Changing a minibinder against an N-demethylase FAD-binding domain

The target is the FR-type FAD-binding domain of the heme-dependent oxidative N-demethylase beta subunit from Ectopseudomonas mendocina. Its binding site is made mostly of strands and neighboring loops.

Target sequence: STLLDVRVAAIRELTPVIREYSFEALASTLPGFSAGSHVQLHLPNGRRNAYSLLSDPADTRQYRIAVRQQDASRGGSRYLHQHLKVGDRLRLSPPANLFPLH

Starting minibinder, 71 residues: QNLSLDEYEERFSKYMKENPFSSSPLLTEEEIGNDVAVYFYLFLEKNGIKLKSVEEFEEIAAELYKRIILQ

Computed backbone of the complex, before any changes:
Amino acid sequence: STLLDVRVAAIRELTPVIREYSFEALASTLPGFSAGSHVQLHLPNGRRNAYSLLSDPADTRQYRIAVRQQDASRGGSRYLHQHLKVGDRLRLSPPANLFPLH
Amino acid sequence: QNLSLDEYEERFSKYMKENPFSSSPLLTEEEIGNDVAVYFYLFLEKNGIKLKSVEEFEEIAAELYKRIILQ
């Protein structure tokens, strides 16, 4: 499937160790998703991490995830906490749900 | 309000059934642990529960991961 080009629209500190990131599409709307879906972030350092989507499944304007800070020796969460800023661009794999609710 | 770990496990397990996050055997321990911690935070916020410290949060989240994910 095609990667989604997004920009960090907002970063909110939920706790001293958890940040919420909002992503918006650069040129189009974002696909809808079902409860229990995740996206995979394709980080500039080459790592790919999956995060469950917290936003409204019908919201085609933005996705929200939350990331717990890991210690400094760990990969994707460290990159996000140290380097990712509002306005930065990245690519996401589109929403996937390997065990959908029925 | 102070809940026991058994009470946290019971109430958080119910919360997770009502608010599912991705649970695939293809996900890494880090990814699953992230979701458990994030959803535990959301559970605490929804229920108005305030913990004493970040350390207490991390300790309870780790125990919930062991009980609910690892068994």
């Amino acid at each position: 499937s095609t990667l989604l080009d997004v920009r960090v629209a907002a970063i909110r500190e939920l706790t001293p160790v958890i940040r919420e990131y909002s992503f918006e599409a650069l040129a189009s709307t974002l696909p809808g998703f079902s409860a229990g879906s995740h996206v995979q972030l394709h980080l500039p350092n080459g790592r790919r991490n999956a995060y469950s989507l917290l936003s409204d499944p019908a919201d085609t304007r933005q996705y929200r995830i939350a990331v717990r800070q890991q210690d400094a020796s760990r990969g994707g969460s460290r990159y996000l906490h140290q380097h990712l800023k509002v306005g930065d661009r990245l690519r996401l794999s589109p929403p996937a749900n390997l065990f959908p609710l029925h | 309000q102070n809940l026991s770990l058994d009470e946290y496990e019971e109430r958080f397990s119910k919360y997770m059934k009502e608010n599912p996050f991705s649970s695939s055997p293809l996900l890494t321990e880090e990814e699953i642990g992230n979701d458990v911690a994030v959803y535990f935070y959301l559970f605490l916020e929804k229920n108005g529960i305030k913990l004493k410290s970040v350390e207490e949060f991390e300790e309870i989240a780790a125990e919930l991961y062991k009980r609910i994910i690892l068994q």

The target's strands present the nonpolar Leu14, Ile18 and Ala66 along with His38, Tyr51, Ser52 and Arg68, while its loops add Pro16, Val17 and the stretch from Leu98 to Leu101. All structures and binding outcomes here come from computation, not measurement. Each mutant is made from and compared with the parent sequence, meaning the best design up to that point.

1. Q: In the starting binder, Val38 in helix 2 rests against target Ala66, and Glu58 in helix 3 forms a salt bridge with target Arg68. Can you tell me whether binding gets worse or better with V38W + E58I?

A: Far worse, by prediction. No reliable bound arrangement emerges, and the parent sequence stays. Tryptophan may crowd the target's strands, and isoleucine cannot pair with a charge, but the two effects cannot be separated.

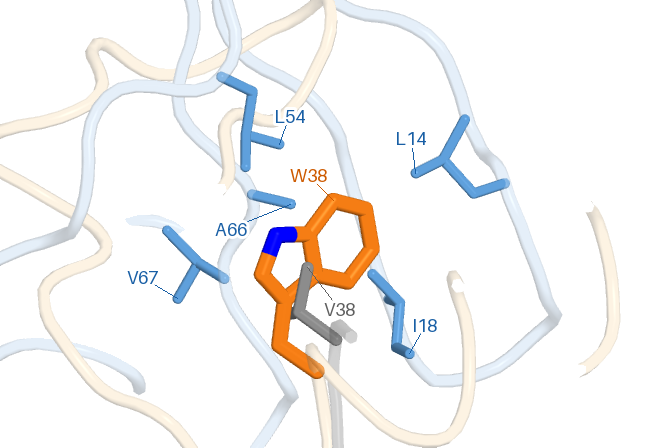
V38W is overlaid on the parent's pose near target Ile18, Leu54 and Ala66, with the old side chain gray, the new one orange and target residues blue. Each close-up shows one of several predicted models, with close polar atoms joined by dashes; only those that persist from model to model count as bonds in the text.

2. Q: Binder loop residue Ser23 grazes target Phe99. In helix 3, Val54 lies against target Pro16 and Val17, and Glu58 pairs with target Arg68. Which direction does affinity move with S23N + V54E + E58D?

A: Predicted affinity stays about level, so the changes are not kept. Binder Asn23 meets target Phe99 and hydrogen-bonds to its backbone, and Asp58 preserves the salt bridge. Binder Glu54 only brushes target Val17, and binder Phe57 leaves target Ile18. Gains and losses may cancel.

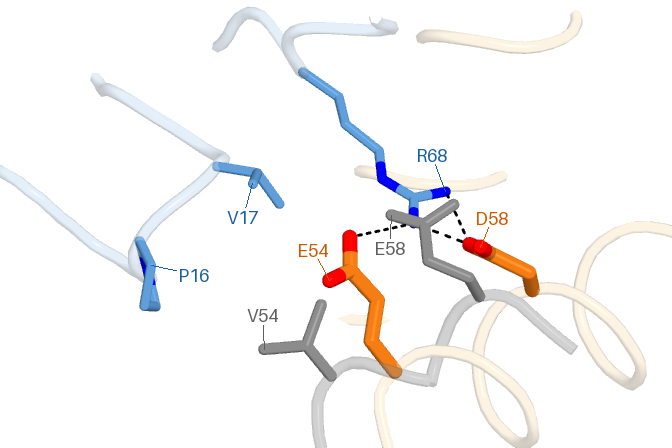
V54E + E58D are shown with target Pro16, Val17 and Arg68.

3. Q: Binder loop residue Ser24 touches target Leu98. Asn34, in helix 2, sits against target Tyr51 and hydrogen-bonds to the backbone of target Ala66 and Arg68. What would you expect S24I + N34F to do to binding strength?

A: Weaken it greatly, according to the model, and the mutant is dropped. The binder shifts, with its Ile24 on target His38 and its Phe34 on target Ile18, Ala66, Val67 and Arg68. Binder Ser22 loses its bonds to target His38 and Ser52. Phenylalanine cannot replace the amide's hydrogen bonds, a plausible cause, though either change could contribute.

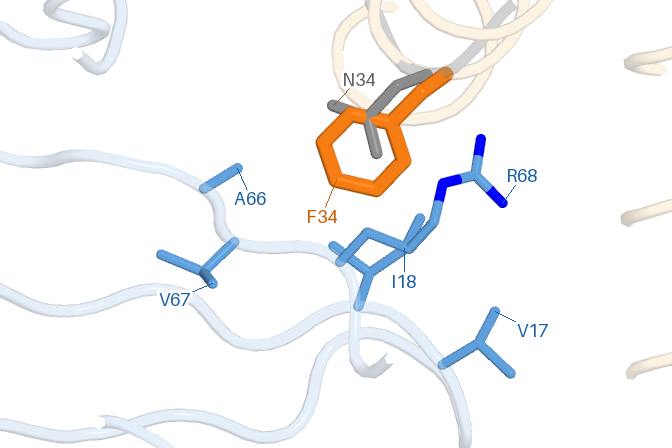
N34F is shown near target Ile18, Ala66 and Arg68, with the parent overlaid on the mutant's pose.

4. Q: Binder Asn34 bonds to the target backbone at Ala66 and Arg68. Farther along helix 2, Tyr41 contacts target Leu14, Thr15 and Ile18 and hydrogen-bonds to that leucine's backbone. Does binding get worse or better with N34Y + Y41W?

A: Much worse in the prediction, with no dependable placement of the binder. Neither change is kept. Both add bulk that may not fit against the strands, and the first removes the bonding amide.

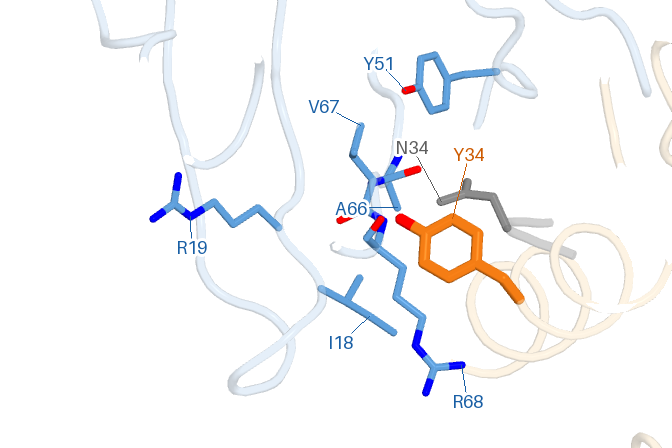
N34Y is shown with target Tyr51, Ala66, Val67 and Arg68.

5. Q: Binder Asn34 bonds to the target backbone, binder Tyr39 leans on target Leu54, and binder Val54 covers target Pro16 and Val17. Which way does affinity move with N34Y + Y39I + V54F?

A: Computed affinity moves steeply downward, and the parent sequence stands. There is no trustworthy complex to inspect. Replacing binder Asn34 is again a suspect, although the accompanying changes may share the blame.

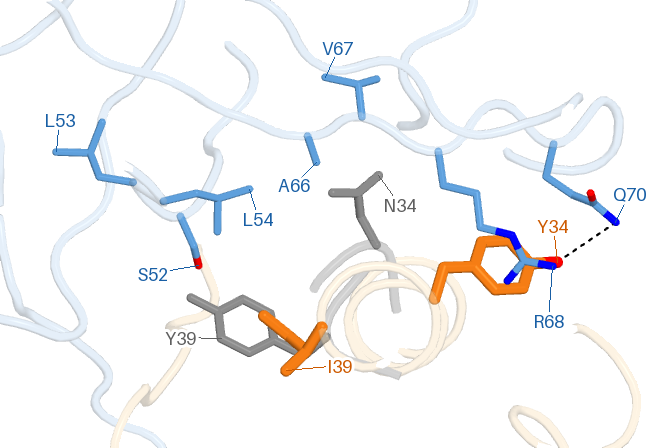
N34Y + Y39I are shown with target Ser52, Leu54, Ala66 and Arg68.

6. Q: Pro20, in the binder loop before helix 2, rests on target Leu101. What, if anything, would you expect P20L to do to binding?

A: Strengthen it, the model predicts, and this mutant becomes the parent sequence. Binder Leu20 now meets target Ala35. Binder Phe21 and Leu27 reach target Phe99 and His38 respectively, and binder Ser24 bonds to the backbone of target Leu98, while binder Ser22 releases target His38 and Ser52. Removing proline's rigid ring may let the loop settle more favorably.

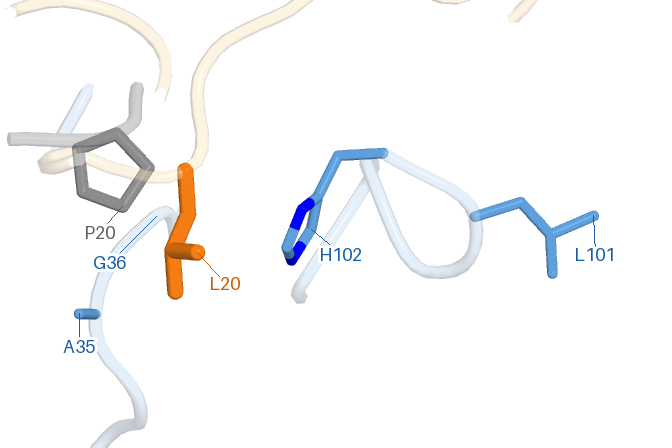
P20L is shown with target Ala35, Gly36 and Leu101.

7. Q: Binder Ser24 now bonds to the backbone of target Leu98 and touches target Phe99. In helix 2, Glu31 contacts target Ala50 and bonds to its backbone, and Tyr41 covers target Leu14, Thr15 and Ile18. Is binding worse or better with S24Y + E31L + Y41T?

A: It is predicted to be far worse, so nothing carries forward. The binder finds no convincing position. Losing the polar side chains at binder positions 24 and 31 could matter, as could losing the broad ring at 41.

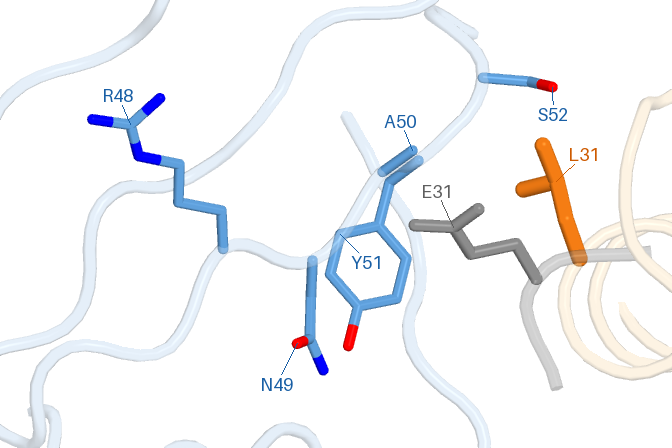
E31L is shown with target Asn49, Ala50 and Tyr51.

8. Q: Binder Leu20 touches target Ala35, Ala37 in helix 2 touches target Arg68, and binder Val54 touches target Pro16 and Val17. Where does affinity go with L20K + A37F + V54W?

A: Upward, as modelled, and all three changes enter the parent sequence. Binder Lys20 and Phe37 keep their predecessors' partners, while binder Trp54 lies on target Thr15 and Pro16. Aromatic rings suit the flat faces of arginine and proline, which may explain the gain, but no single change can be credited.

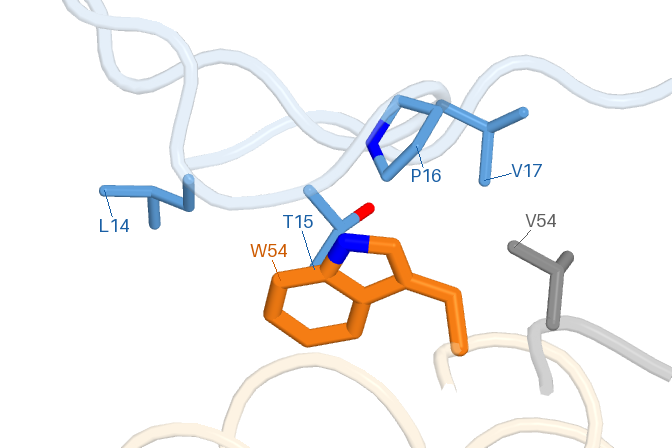
V54W is shown with target Thr15, Pro16 and Val17.

9. Q: Binder loop residue Ser22 skims target Leu98. Glu30, in helix 2, lies against target Gln70 and makes a backbone hydrogen bond with it. What do you expect S22F + E30H to do to binding strength?

A: The prediction is that they weaken it, and they are discarded. Binder Phe22 finds no lasting partner, and His30 scarcely reaches target Gln70. Binder Asp35 also loses a hydrogen bond to target His38, and binder Leu27 leaves target Leu98. These scattered losses may add up.

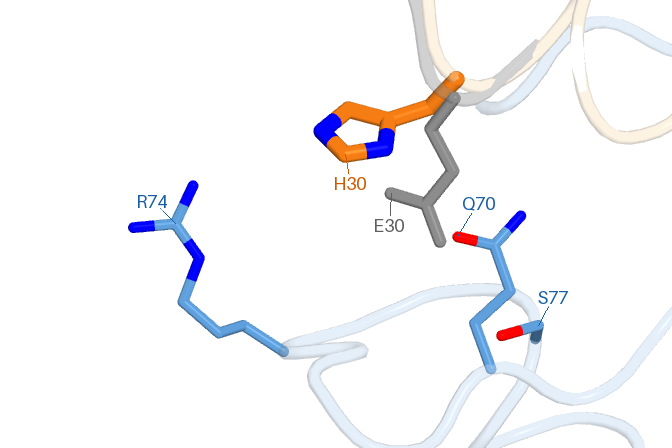
E30H is shown with target Gln70, Arg74 and Ser77.

10. Q: Binder Tyr41 now rests on target Leu14 and Thr15. Can you tell me whether Y41H makes binding worse or better?

A: Worse, by prediction, so tyrosine stays. Histidine touches the same residues, so those contacts alone do not explain the result. Elsewhere, binder Ser24 and Val38 lose their packing against target Leu98 and Leu54 respectively. The smaller, more polar ring may cover its patch less well.

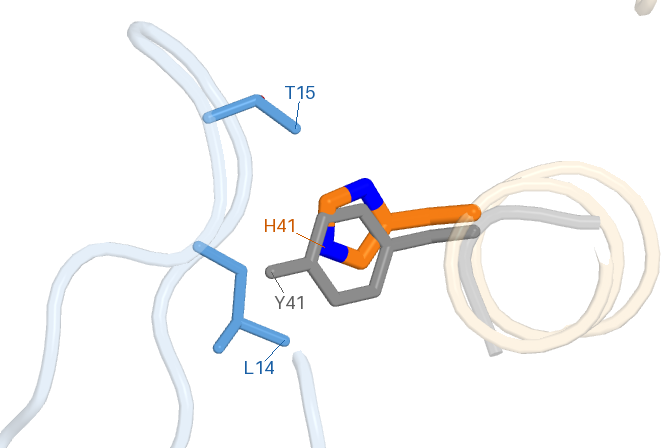
Y41H is shown with target Leu14 and Thr15.

11. Q: Binder Trp54 lies over target Thr15 and Pro16. Which direction does affinity move with W54L?

A: Essentially nowhere in the model, and the parent sequence keeps tryptophan. The leucine contacts target Pro16 and Val17, as the original valine does. This suggests that a nonpolar side chain can serve here without being aromatic.

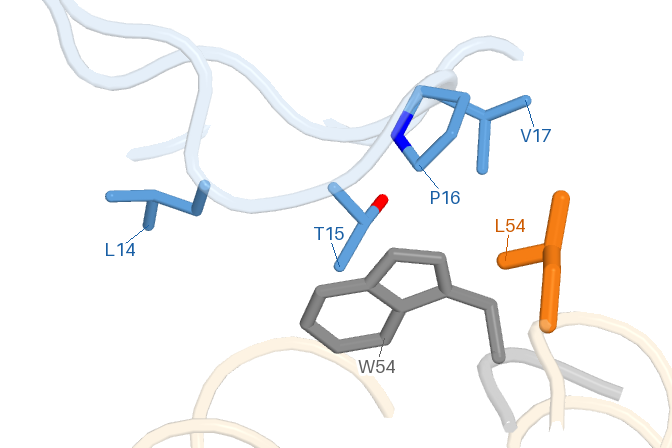
W54L is shown with target Thr15, Pro16 and Val17.

12. Q: Along binder helix 2, Glu30 contacts target Gln70, Asn34 bonds to the backbone of target Ala66 and Arg68, and Phe37 leans on that arginine. What would E30F + N34D + F37I do to binding strength?

A: They are expected to weaken it severely, and none is kept. No credible bound structure results. Aspartate resembles asparagine in shape, but its charged side chain cannot donate hydrogen bonds to backbone carbonyls. That is one possible cause among three simultaneous changes.

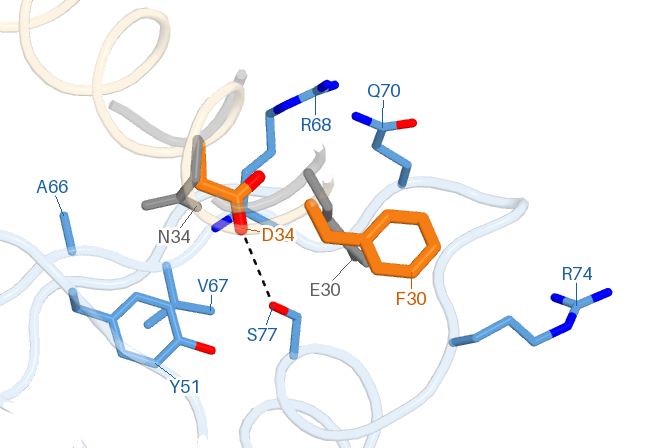
E30F + N34D are shown with target Tyr51, Ala66, Arg68 and Gln70.

13. Q: Neither Ser23 in the binder loop nor Gly33 in helix 2 has a consistent target contact. Does binding get worse or better with S23D + G33E?

A: Better, the model says, and both changes join the parent sequence. Binder Glu33 forms a salt bridge with target Arg68, binder Asp23 just brushes target Pro100, and binder Ser22 gains a bond to the backbone of target Leu98. The new charge pair is an appealing explanation, though neither change is tested alone.

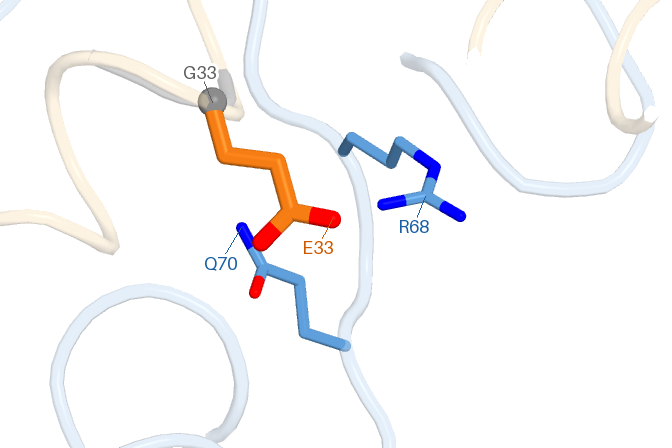
G33E is shown with target Arg68 and Gln70.

14. Q: Binder Glu31 touches target Ala50 and bonds to its backbone, while binder Glu58 pairs with target Arg68. Which way does affinity move with E31V + E58W?

A: Sharply downward, as computed, so both glutamates stay. The binder shifts position. Its Val31 still touches target Ala50 but lacks the hydrogen bond, and its Trp58 has no stable partner. Either lost polar interaction, or both, could be responsible.

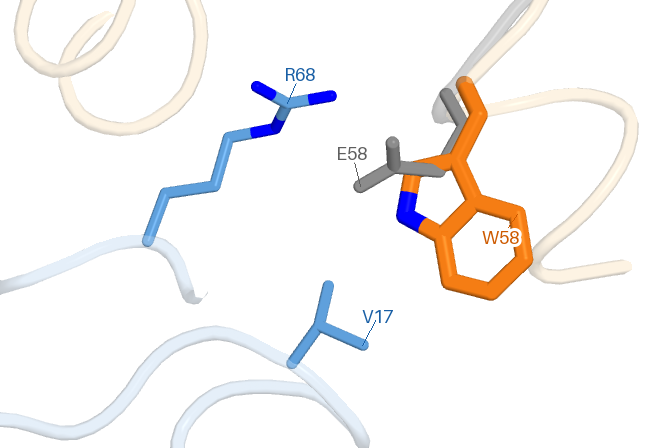
E58W is shown with target Val17 and Arg68.

15. Q: Binder Tyr41 covers target Leu14 and Thr15, while Ser53, in the binder loop before helix 3, makes no regular target contact. What, if anything, should Y41H + S53N do to binding?

A: Predicted binding weakens, and the parent sequence is unchanged. Binder His41 keeps the same partners and Asn53 gains none, so the contacts offer no explanation. Since Y41H alone also fares worse, histidine is the likelier cause.

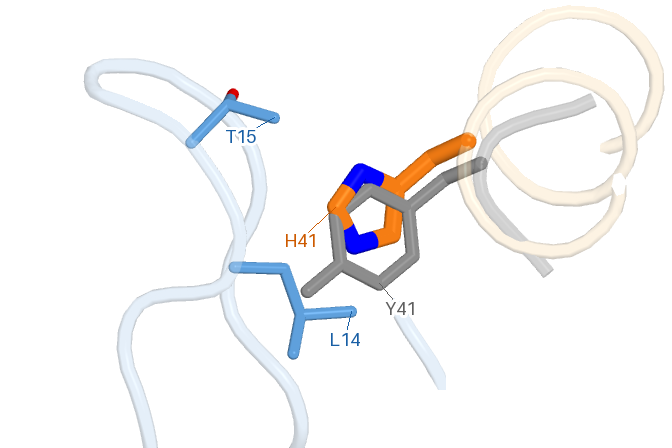
Y41H is shown beside target Leu14 and Thr15.

16. Q: Binder Asn34 still sits against target Tyr51 and bonds to the backbone of target Ala66 and Arg68. Is binding worse or better with N34M alone?

A: Far worse in the prediction, and asparagine is retained. Methionine contacts target Tyr51, Val67 and Arg68 without the hydrogen bonds, and binder Glu33 loses its salt bridge. This isolated change suggests that packing cannot substitute for the small amide, consistent with the mutants carrying phenylalanine, tyrosine or aspartate here.

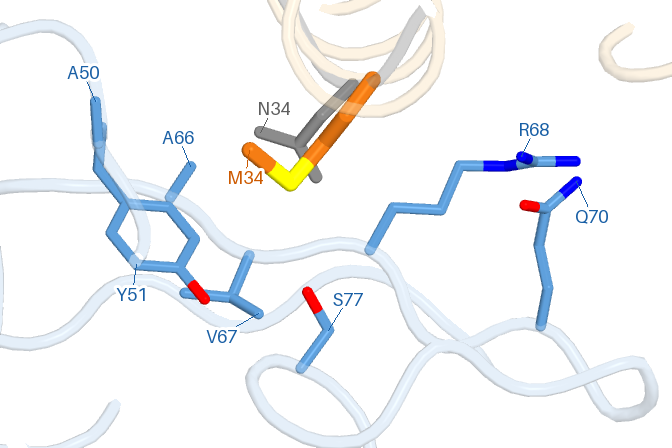
N34M is shown with target Tyr51, Ala66, Val67 and Arg68.

17. Q: Binder Phe37 lies against target Arg68. Which direction does affinity move with F37E?

A: Modelled affinity moves downward, so phenylalanine stays. Binder Glu37 touches target Arg68 and forms a salt bridge with it, but binder Glu33 loses its own. The neighboring acids may compete, giving up an aromatic contact for no net gain in charge pairing.

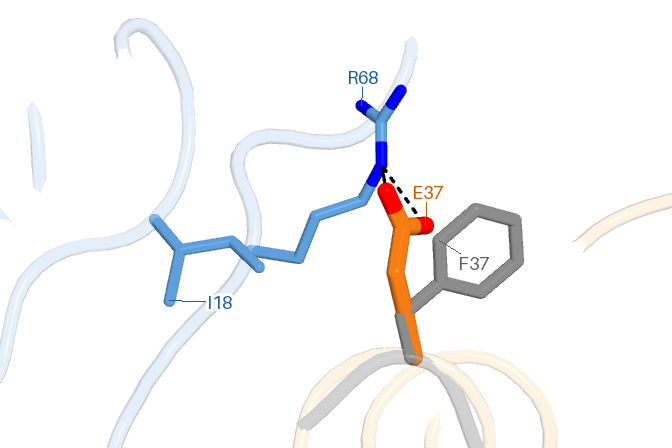
F37E is shown with target Ile18 and Arg68.

The best design overall is mutant 13, which differs from the start by P20K + S23D + G33E + A37F + V54W. It is predicted to bind far better than the starting binder, and its interface is modelled with confidence.

Final sequence: QNLSLDEYEERFSKYMKENKFSDSPLLTEEEIENDVFVYFYLFLEKNGIKLKSWEEFEEIAAELYKRIILQ

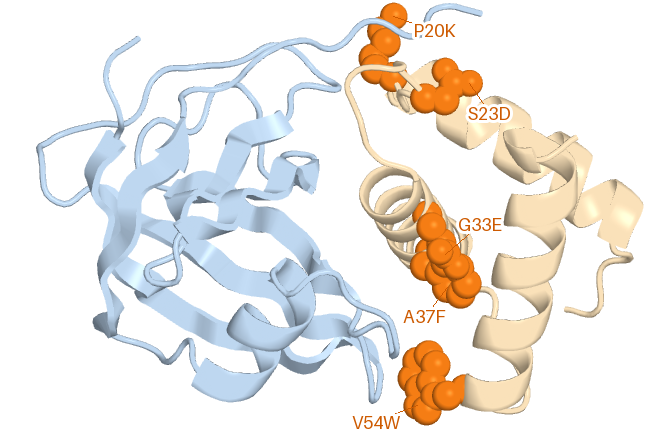
The whole final complex is shown with the target pale blue, the binder pale orange and the side chains that differ from the start as orange spheres.

The predictions favor an interface carried by binder helix 2, with the clearest preference for Asn34, whose amide bonds to the backbone of target Ala66 and Arg68. Around that arginine, they favor the binder's aromatic Phe37 and acids at positions 33 and 58, although the acids are tested only alongside other changes. Binder Tyr41 suits target Leu14 and Thr15 better than histidine does. The best design also keeps polar contacts from binder Glu30, Glu31 and Asp35, and a compact Val38 against target Leu54 and Ala66.

At the edges, the predictions favor leucine over proline at binder position 20, where lysine also appears acceptable, and accept tryptophan or leucine at binder position 54, beside target Pro16. They disfavor replacing binder Asn34, placing histidine at 41 or putting glutamate at 37 next to Glu33. On the less direct evidence of combined changes, they also disfavor a bulky residue at binder position 38 and nonpolar replacements for the glutamates at 31 and 58.